Researcher: A tyrosine stands out on a helix at this site, which belongs to a thioredoxin-like fold domain-containing protein from Candidatus Altarchaeales. The binder is an antibody Fv.

Target: MATVLIEVFTSPTCTHCPAAVKATKELFRKHEELKKDVTWKEMSTGTPAGYNKARTYGISSVPTIILTNLKTNERFGVGGAPNDKKYIDMIYNALGKSPEKDAHKEIKKEHSENKSNNEGGLIDKFANLFR

Starting binder: VH: QVQLQQSGAELVKPGASVKLSCKASGYTSTSFQTYWVKQRPGQGLEWIGEIRSAYDSTNFNEKFKSKATLTVDKSSSTAYMQLSSLTSEDSAVYYCTRGFFYDYWGQGTLVTVSA VL: DIQMTQSPASLSVSVGETVTITCRASENIDDYLAWYQQKQGKSPQLLVYAAAYLEDGVPSRFSGSGSGTQYSLKINSLQSEDFGSYYCQHTIILPLTFGGGTKLEIK

The predicted pose of the binder on its target:
Amino acid sequence: MATVLIEVFTSPTCTHCPAAVKATKELFRKHEELKKDVTWKEMSTGTPAGYNKARTYGISSVPTIILTNLKTNERFGVGGAPNDKKYIDMIYNALGKSPEKDAHKEIKKEHSENKSNNEGGLIDKFANLFR
Amino acid sequence: QVQLQQSGAELVKPGASVKLSCKASGYTSTSFQTYWVKQRPGQGLEWIGEIRSAYDSTNFNEKFKSKATLTVDKSSSTAYMQLSSLTSEDSAVYYCTRGFFYDYWGQGTLVTVSA
Amino acid sequence: DIQMTQSPASLSVSVGETVTITCRASENIDDYLAWYQQKQGKSPQLLVYAAAYLEDGVPSRFSGSGSGTQYSLKINSLQSEDFGSYYCQHTIILPLTFGGGTKLEIK
């Protein structure tokens, strides 16, 4: 039961889109533990569904990767093909968690888990990215 | 909602160059794709090429690859097309478009190449 | 390159009639096809995307159909504001190409 949906928006004529699809496939191959909380699919803007969803999200370029928290409906997007570190950071931000940081800081735990840049401003980030 | 405003008509001499602009309003994103289309008087539509702001990358119809240069200014959401070495064959209306099925069109810029 | 052959090149019809415009692709384009209307002196406007889907705000008297290499735009009960030129365009592979256009004149 996924908490985050990743939508990789592509088009038939997009020469940079294969890299974004590949980056996503490789991420899940290397980090199979993510599949518990995260699912993904490709969204071709050449199809009716992909075209309409791109307009709904305000997407004006491909490749674009949209992360949606399915419980809160908050969305975050980025253009291009992020490297694994950036991709994982985006996923954990969408989940409302710090990645490996929470595990490493658990011994020294004092107040770090409640102040990240992903609180409250995630929807604003989506608006800025897609406008 | 989305509006594309193109630069004004151009009257130029053969051999000159011209730079056309296409500014979007209603967008706040710095990541956009813009397409360019040519229409000679009384004739159909020809696809020139496209540019993506995120990669500053272009794709061209081979017919226009040596004729047109595409650039962008991300901060103003403006795309540019420079046409070089103009001849009478380049006299046309030039449109910019956006959207994955070309759902937004500028008003067109008339370029007239006259001796 | 994929060539788009559009017919007829021109057509003169009366208000209230039904018109069909066809577009043939030189290869399979898998419904990656759009139709545009261009009124005289104006920019083209999207009518149909993905072969058969109407763009928002387009009157229901317009419809698109077809598959593979053969596609059609149909206008039922033609209105006076429908005159102008119509173009198909494939969206499957670069370079994108347009059909030659159909000039629709209303008697």
């Amino acid at each position: 039961m996924a908490t985050v949906l990743i939508e990789v928006f592509t088009s038939p004529t997009c020469t940079h889109c294969p890299a974004a699809v590949k980056a996503t496939k490789e991420l899940f191959r290397k980090h199979e533990e993510l599949k518990k909380d995260v699912t993904w699919k490709e969204m071709s803007t050449g199809t009716p569904a992909g075209y309409n969803k791109a307009r709904t999200y305000g997407i004006s370029s491909v490749p674009t990767i949209i992360l949606t928290n399915l419980k809160t409906n908050e969305r975050f997007g980025v253009g291009g093909a992020p490297n694994d570190k950036k991709y994982i950071d985006m996923i954990y931000n969408a989940l409302g968690k710090s990645p490996e940081k929470d595990a490493h800081k658990e011994i020294k735990k004092e107040h770090s888990e409640n102040k990240s840049n992903n609180e409250g401003g995630l929807i604003d980030k989506f608006a800025n990215l897609f406008r | 909602q989305v509006q594309l405003q193109q630069s004004g008509a151009e009257l130029v001499k053969p051999g000159a160059s011209v730079k056309l602009s296409c500014k979007a309003s209603g967008y706040t994103s710095t990541s956009f794709q813009t397409y360019w289309v040519k229409q000679r008087p009384g004739q159909g539509l020809e696809w020139i090429g496209e540019i993506r702001s995120a990669y500053d990358s272009t794709n061209f119809n081979e017919k226009f690859k040596s004729k047109a240069t595409l650039t962008v200014d991300k901060s103003s959401s403006t795309a540019y097309m420079q046409l070089s070495s103009l001849t009478s064959e380049d006299s046309a209306v030039y449109y910019c478009t956006r959207g994955f099925f070309y759902d937004y069109w500028g008003q067109g810029t008339l370029v007239t190449v006259s001796a | 390159d994929i060539q788009m052959t559009q017919s007829p090149a021109s057509l003169s019809v009366s208000v209230g009639e039904t018109v069909t415009i066809t577009c043939r692709a030189s290869e399979n384009i898998d419904d990656y096809l759009a139709w545009y209307q261009q009124k005289q002196g104006k920019s083209p406007q999207l009518l149909v995307y993905a072969a058969a889907y109407l763009e928002d705000g387009v009157p229901s008297r317009f419809s698109g159909s077809g598959s593979g290499t053969q596609y059609s735009l149909k206008i039922n009960s033609l209105q006076s504001e429908d005159f102008g030129s119509y173009y198909c365009q494939h969206t499957i592979i670069l370079p994108l190409t347009f059909g030659g256009g159909t000039k629709l004149e209303i008697k």

Modeller: All structures and outcomes here come from computation, not experiment. H: and L: mark the binder's heavy and light chains, target residues have no prefix, and numbering is sequential along each chain. Each step modifies the baseline, the best design so far.

Researcher: Is H:A54V predicted to be affinity-enhancing, affinity-reducing or neutral?

Modeller: Enhancing, so it enters the baseline. Alanine in this CDR-H2 position has no steady contact, whereas valine reaches G79, plausibly covering the backbone that glycine leaves exposed. H:Y55 also gains G80, and H:R52 hydrogen-bonds to the V62 backbone.

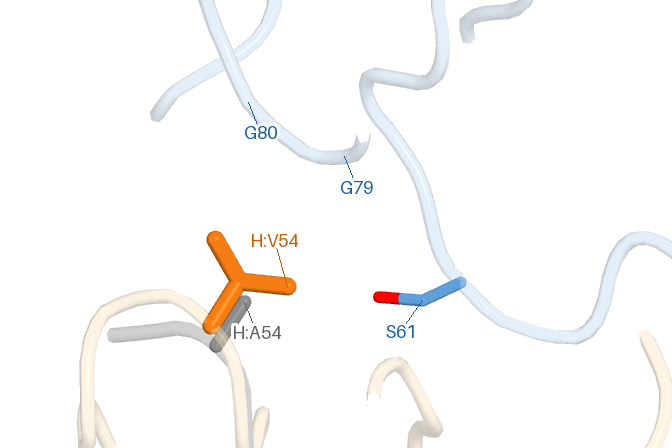
H:A54V beside S61, G79 and G80, with the old side chain gray, the new one orange and target residues blue. These views use one predicted model apiece and draw its polar contacts as dashes; a bond that most other predictions lack is treated as absent in the text.

Researcher: Briefly, H:R52N with H:G99F, and binding?

Modeller: Predicted to improve, and both are kept. H:N52 gives up arginine's contact with H16 but retains the V62 backbone bond. In CDR-H3, H:F99 lies against Y51, A54 and R55, where glycine made no steady contact. Covering that helix may help, though neither change is tested alone.

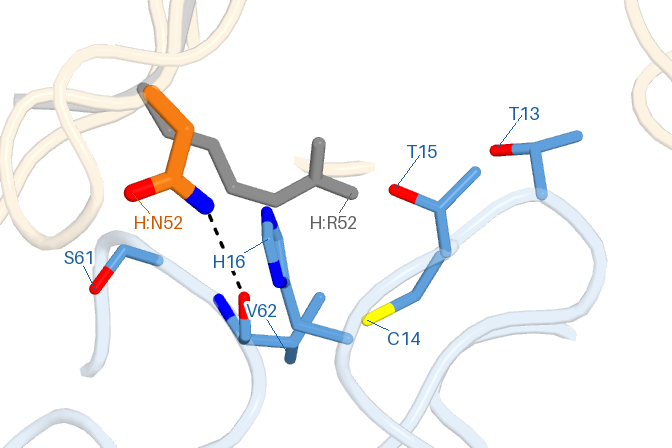
H:R52N near T15, H16, S61 and V62.

Researcher: Does the H:S57N variant bind the target more tightly than the baseline?

Modeller: No, predicted binding is weaker, so serine stays. It rests against H16 and hydrogen-bonds to it, while asparagine bonds to T15 instead. Losing the histidine seems to outweigh gains elsewhere with G79, A81 and S60.

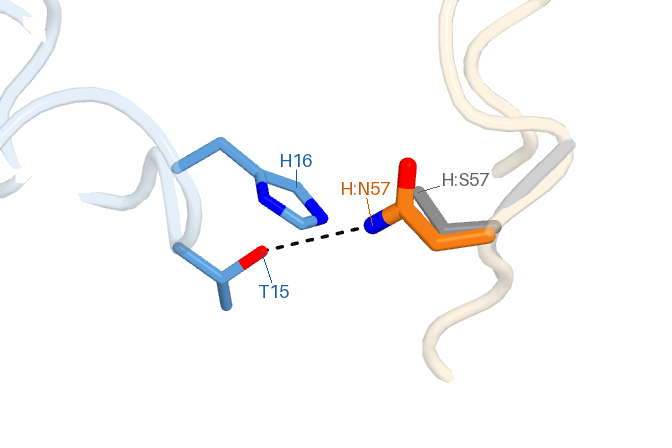
H:S57N beside T15 and H16.

Researcher: Is H:F32H a stronger or weaker binder than the baseline?

Modeller: Weaker in the model, and it is dropped. Either ring only grazes S60 and S61, but H:F99 loses R55. Perhaps the more hydrophobic phenylalanine in CDR-H1 supports the neighbouring loop.

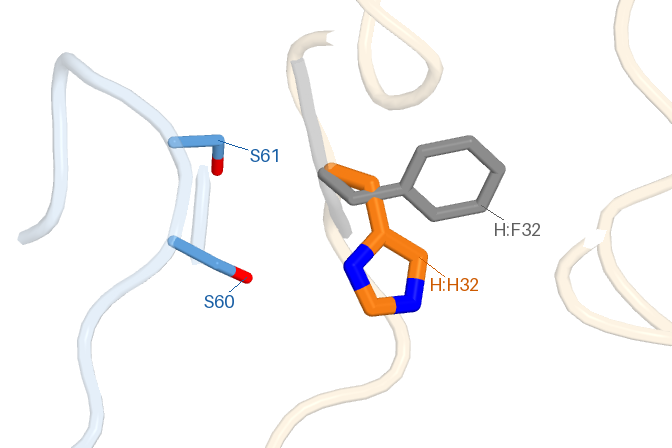
H:F32H beside S60 and S61.

Researcher: How would you categorise H:S31R with H:F32L?

Modeller: As strongly affinity-reducing in the prediction, so neither stays. H:R31 keeps the backbone hydrogen bond to S60, and H:L32 remains at the margin, yet H:F99 loses Y51, A54 and R55. That fits a supporting role for H:F32, although arginine could share the blame.

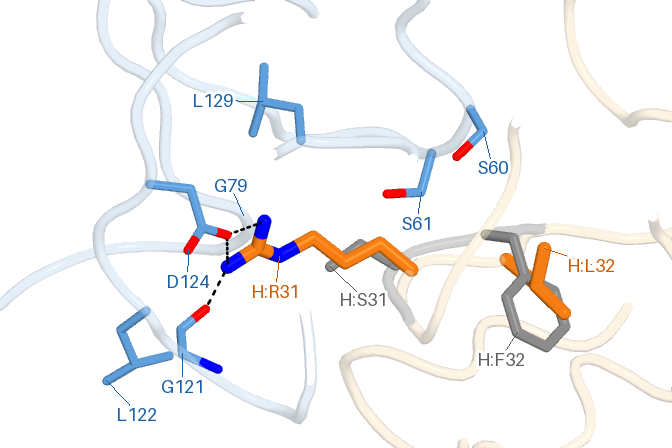
H:S31R and H:F32L with S60, S61 and G79.

Researcher: What do H:V54Y and L:E55L together do to binding?

Modeller: They are predicted to impair it greatly, and the baseline stands. Tyrosine sits against G79 and G80, which valine now only skims. Leucine, however, cannot replace glutamate's hydrogen bond to Y51 or its salt bridge with R55. The pose also shifts and H:F99 leaves the helix, so the cause is hard to assign.

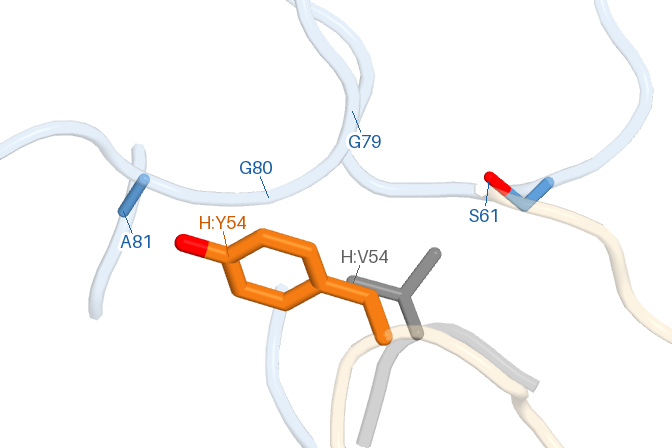
H:V54Y near S61, G79, G80 and A81.

Researcher: Does H:Y55V with L:Y53R bind more tightly than the baseline?

Modeller: No, computed binding is far weaker, and both are discarded. Valine keeps H16 but falls short of P63 and G80, while L:R53 still meets P48. H:S57 loses its H16 bond, and H:F99 loses Y51 and A54. The missing reach of the heavy-chain tyrosine is a plausible cause.

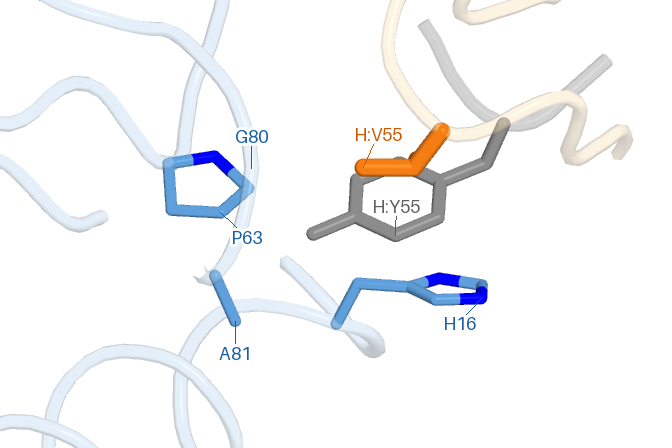
H:Y55V with H16, P63, G80 and A81.

Researcher: Is H:S31N with L:I92K stronger or weaker than the baseline?

Modeller: Stronger, by prediction, and both carry forward. H:N31 preserves the backbone bond to S60, and lysine in CDR-L3, like isoleucine, only brushes P12 and T13. H:F99 gains S60, but the changed residues' own contacts don't explain the improvement.

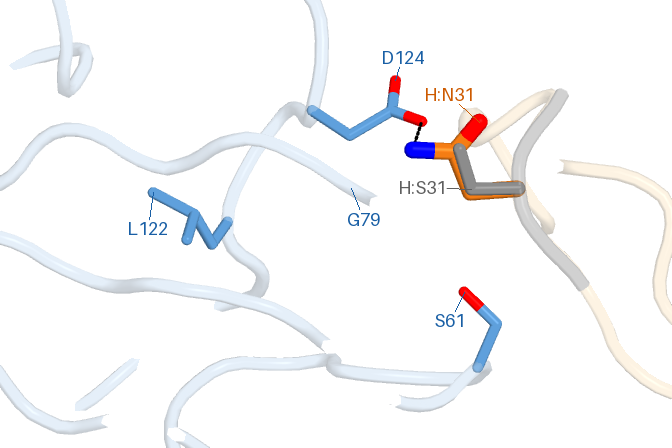
H:S31N with S61, G79, L122 and D124.

Researcher: Which category fits H:Y55N with H:F100Y?

Modeller: Sharply affinity-reducing in the model, so both are rejected. H:N55 retains only a faint touch on H16, and the H:S57 bond goes too. H:F100 nestles among T45, A54 and I59 through V62, whereas tyrosine meets S11 instead. Its hydroxyl may fit that pocket poorly, but this step cannot separate the losses.

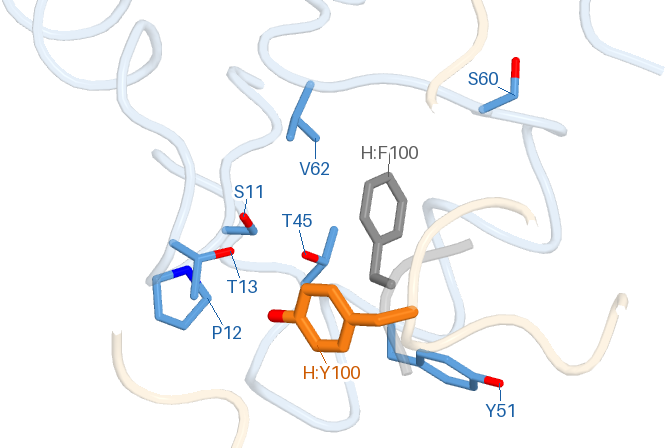
H:F100Y among S11, T45, Y51, S60 and V62.

Researcher: In short, L:A52S with L:T91E, and binding?

Modeller: No appreciable predicted effect, so the baseline holds. Neither alanine nor serine engages the target, and glutamate stays as peripheral to P12 and T13 as threonine. H:F101 loses G46 and Y51 without evident cost.

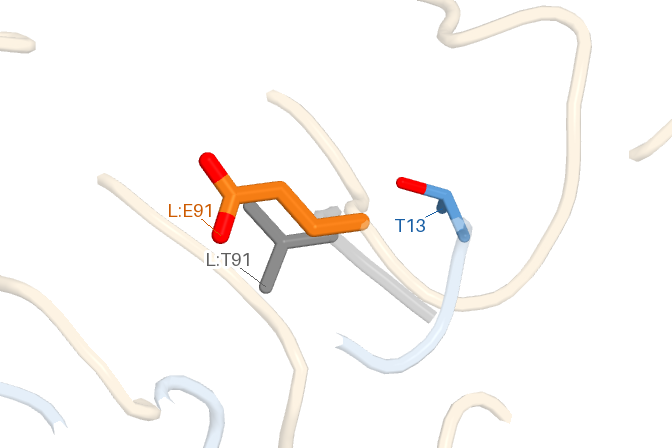
L:T91E beside T13.

Researcher: Does H:N52D hold the target more tightly than the baseline?

Modeller: No, it is expected to bind more weakly, and asparagine remains. Aspartate loses the V62 backbone bond, probably because its side chain cannot donate a hydrogen bond as asparagine and arginine can. H:F101 also moves from G46 and Y51 to I59 and S60, while H:F99 loses S60.

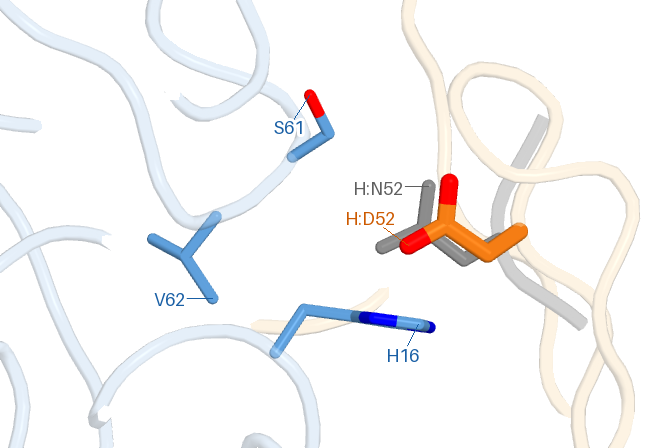
H:N52D near H16, S61 and V62.

Researcher: Stronger or weaker with H:V54A?

Modeller: Much weaker in the prediction, so valine stays. It lightly touches S61, G79 and G80, while alanine only brushes S61. The direction agrees with the first step, though such light contacts hardly explain the size.

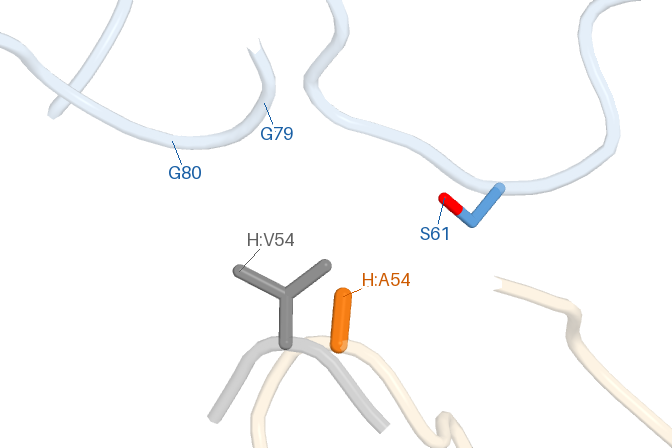
H:V54A beside S61, G79 and G80.

Researcher: Is H:Y27L with L:T91E affinity-enhancing, affinity-reducing or neutral?

Modeller: About neutral, as computed, and neither is adopted. Leucine gives up tyrosine's hydrogen bond and packing with S60. L:E91 remains peripheral, and H:F101 again loses G46 and Y51. These contacts appear dispensable here.

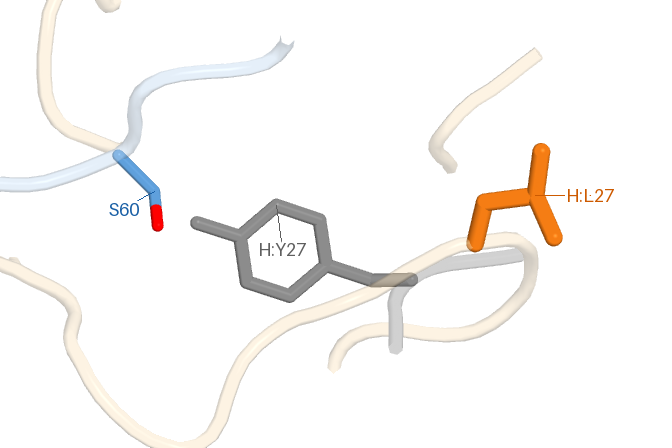
H:Y27L beside S60.

Researcher: And the effect of H:Y55R with L:D56N on binding?

Modeller: A large predicted loss, so neither is kept. Arginine makes no steady contact where tyrosine spans H16, P63 and G80, and H:S57 loses its H16 bond. Neutral L:N56 also forfeits aspartate's salt bridge with R55. Either change could be responsible.

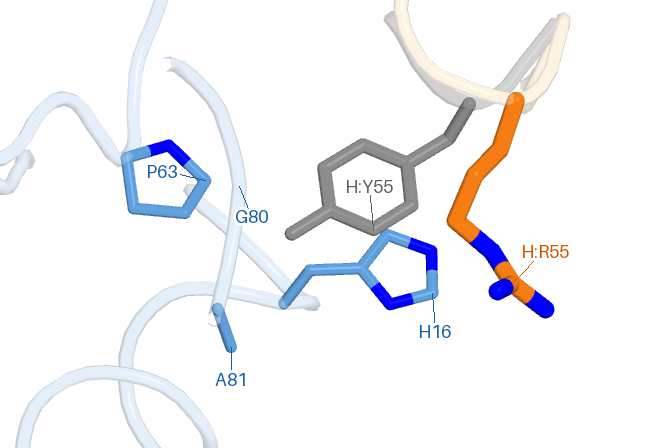
H:Y55R with H16, P63, G80 and A81.

Researcher: Which design comes out best?

Modeller: The one carrying H:S31N, H:R52N, H:A54V, H:G99F and L:I92K. It is predicted to bind far better than the start, with a confidently modelled interface.

Final binder: VH: QVQLQQSGAELVKPGASVKLSCKASGYTSTNFQTYWVKQRPGQGLEWIGEINSVYDSTNFNEKFKSKATLTVDKSSSTAYMQLSSLTSEDSAVYYCTRFFFYDYWGQGTLVTVSA VL: DIQMTQSPASLSVSVGETVTITCRASENIDDYLAWYQQKQGKSPQLLVYAAAYLEDGVPSRFSGSGSGTQYSLKINSLQSEDFGSYYCQHTKILPLTFGGGTKLEIK

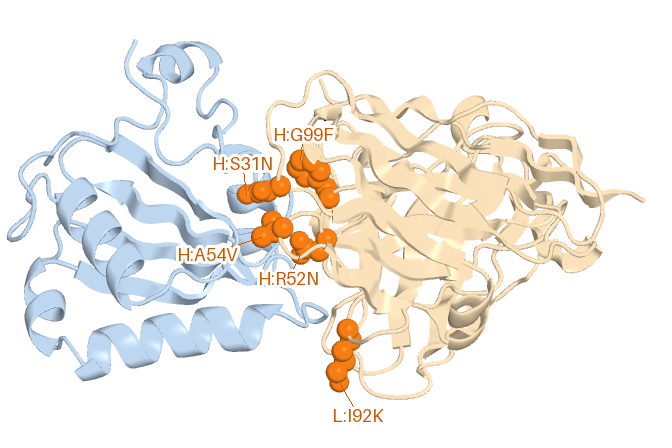
The whole final complex, with the target pale blue, the binder pale orange and side chains that differ from the start as orange spheres.

Researcher: What does this target want from a binder?

Modeller: The predictions favor aromatic cover: tyrosine at H:55 across H16, P63 and G80, and phenylalanines at H:99 by R55 and H:100 between T45 and V62. They also favor acidic L:E55 and L:D56 facing R55. All of that evidence comes from paired changes.

Single changes support valine at H:54, a hydrogen-bond donor such as asparagine at H:52, serine at H:57 and phenylalanine at H:32. H:Q33 along S60 to V62, and H:D103 and L:Y49 on Y51, also form the interface but are never varied.

The predictions argue against shrinking H:54 to alanine, putting aspartate at H:52 or asparagine at H:57, and replacing H:F32. With less certainty, they also discourage replacing H:Y55, adding a hydroxyl to H:F100 or removing the negative charges beside R55.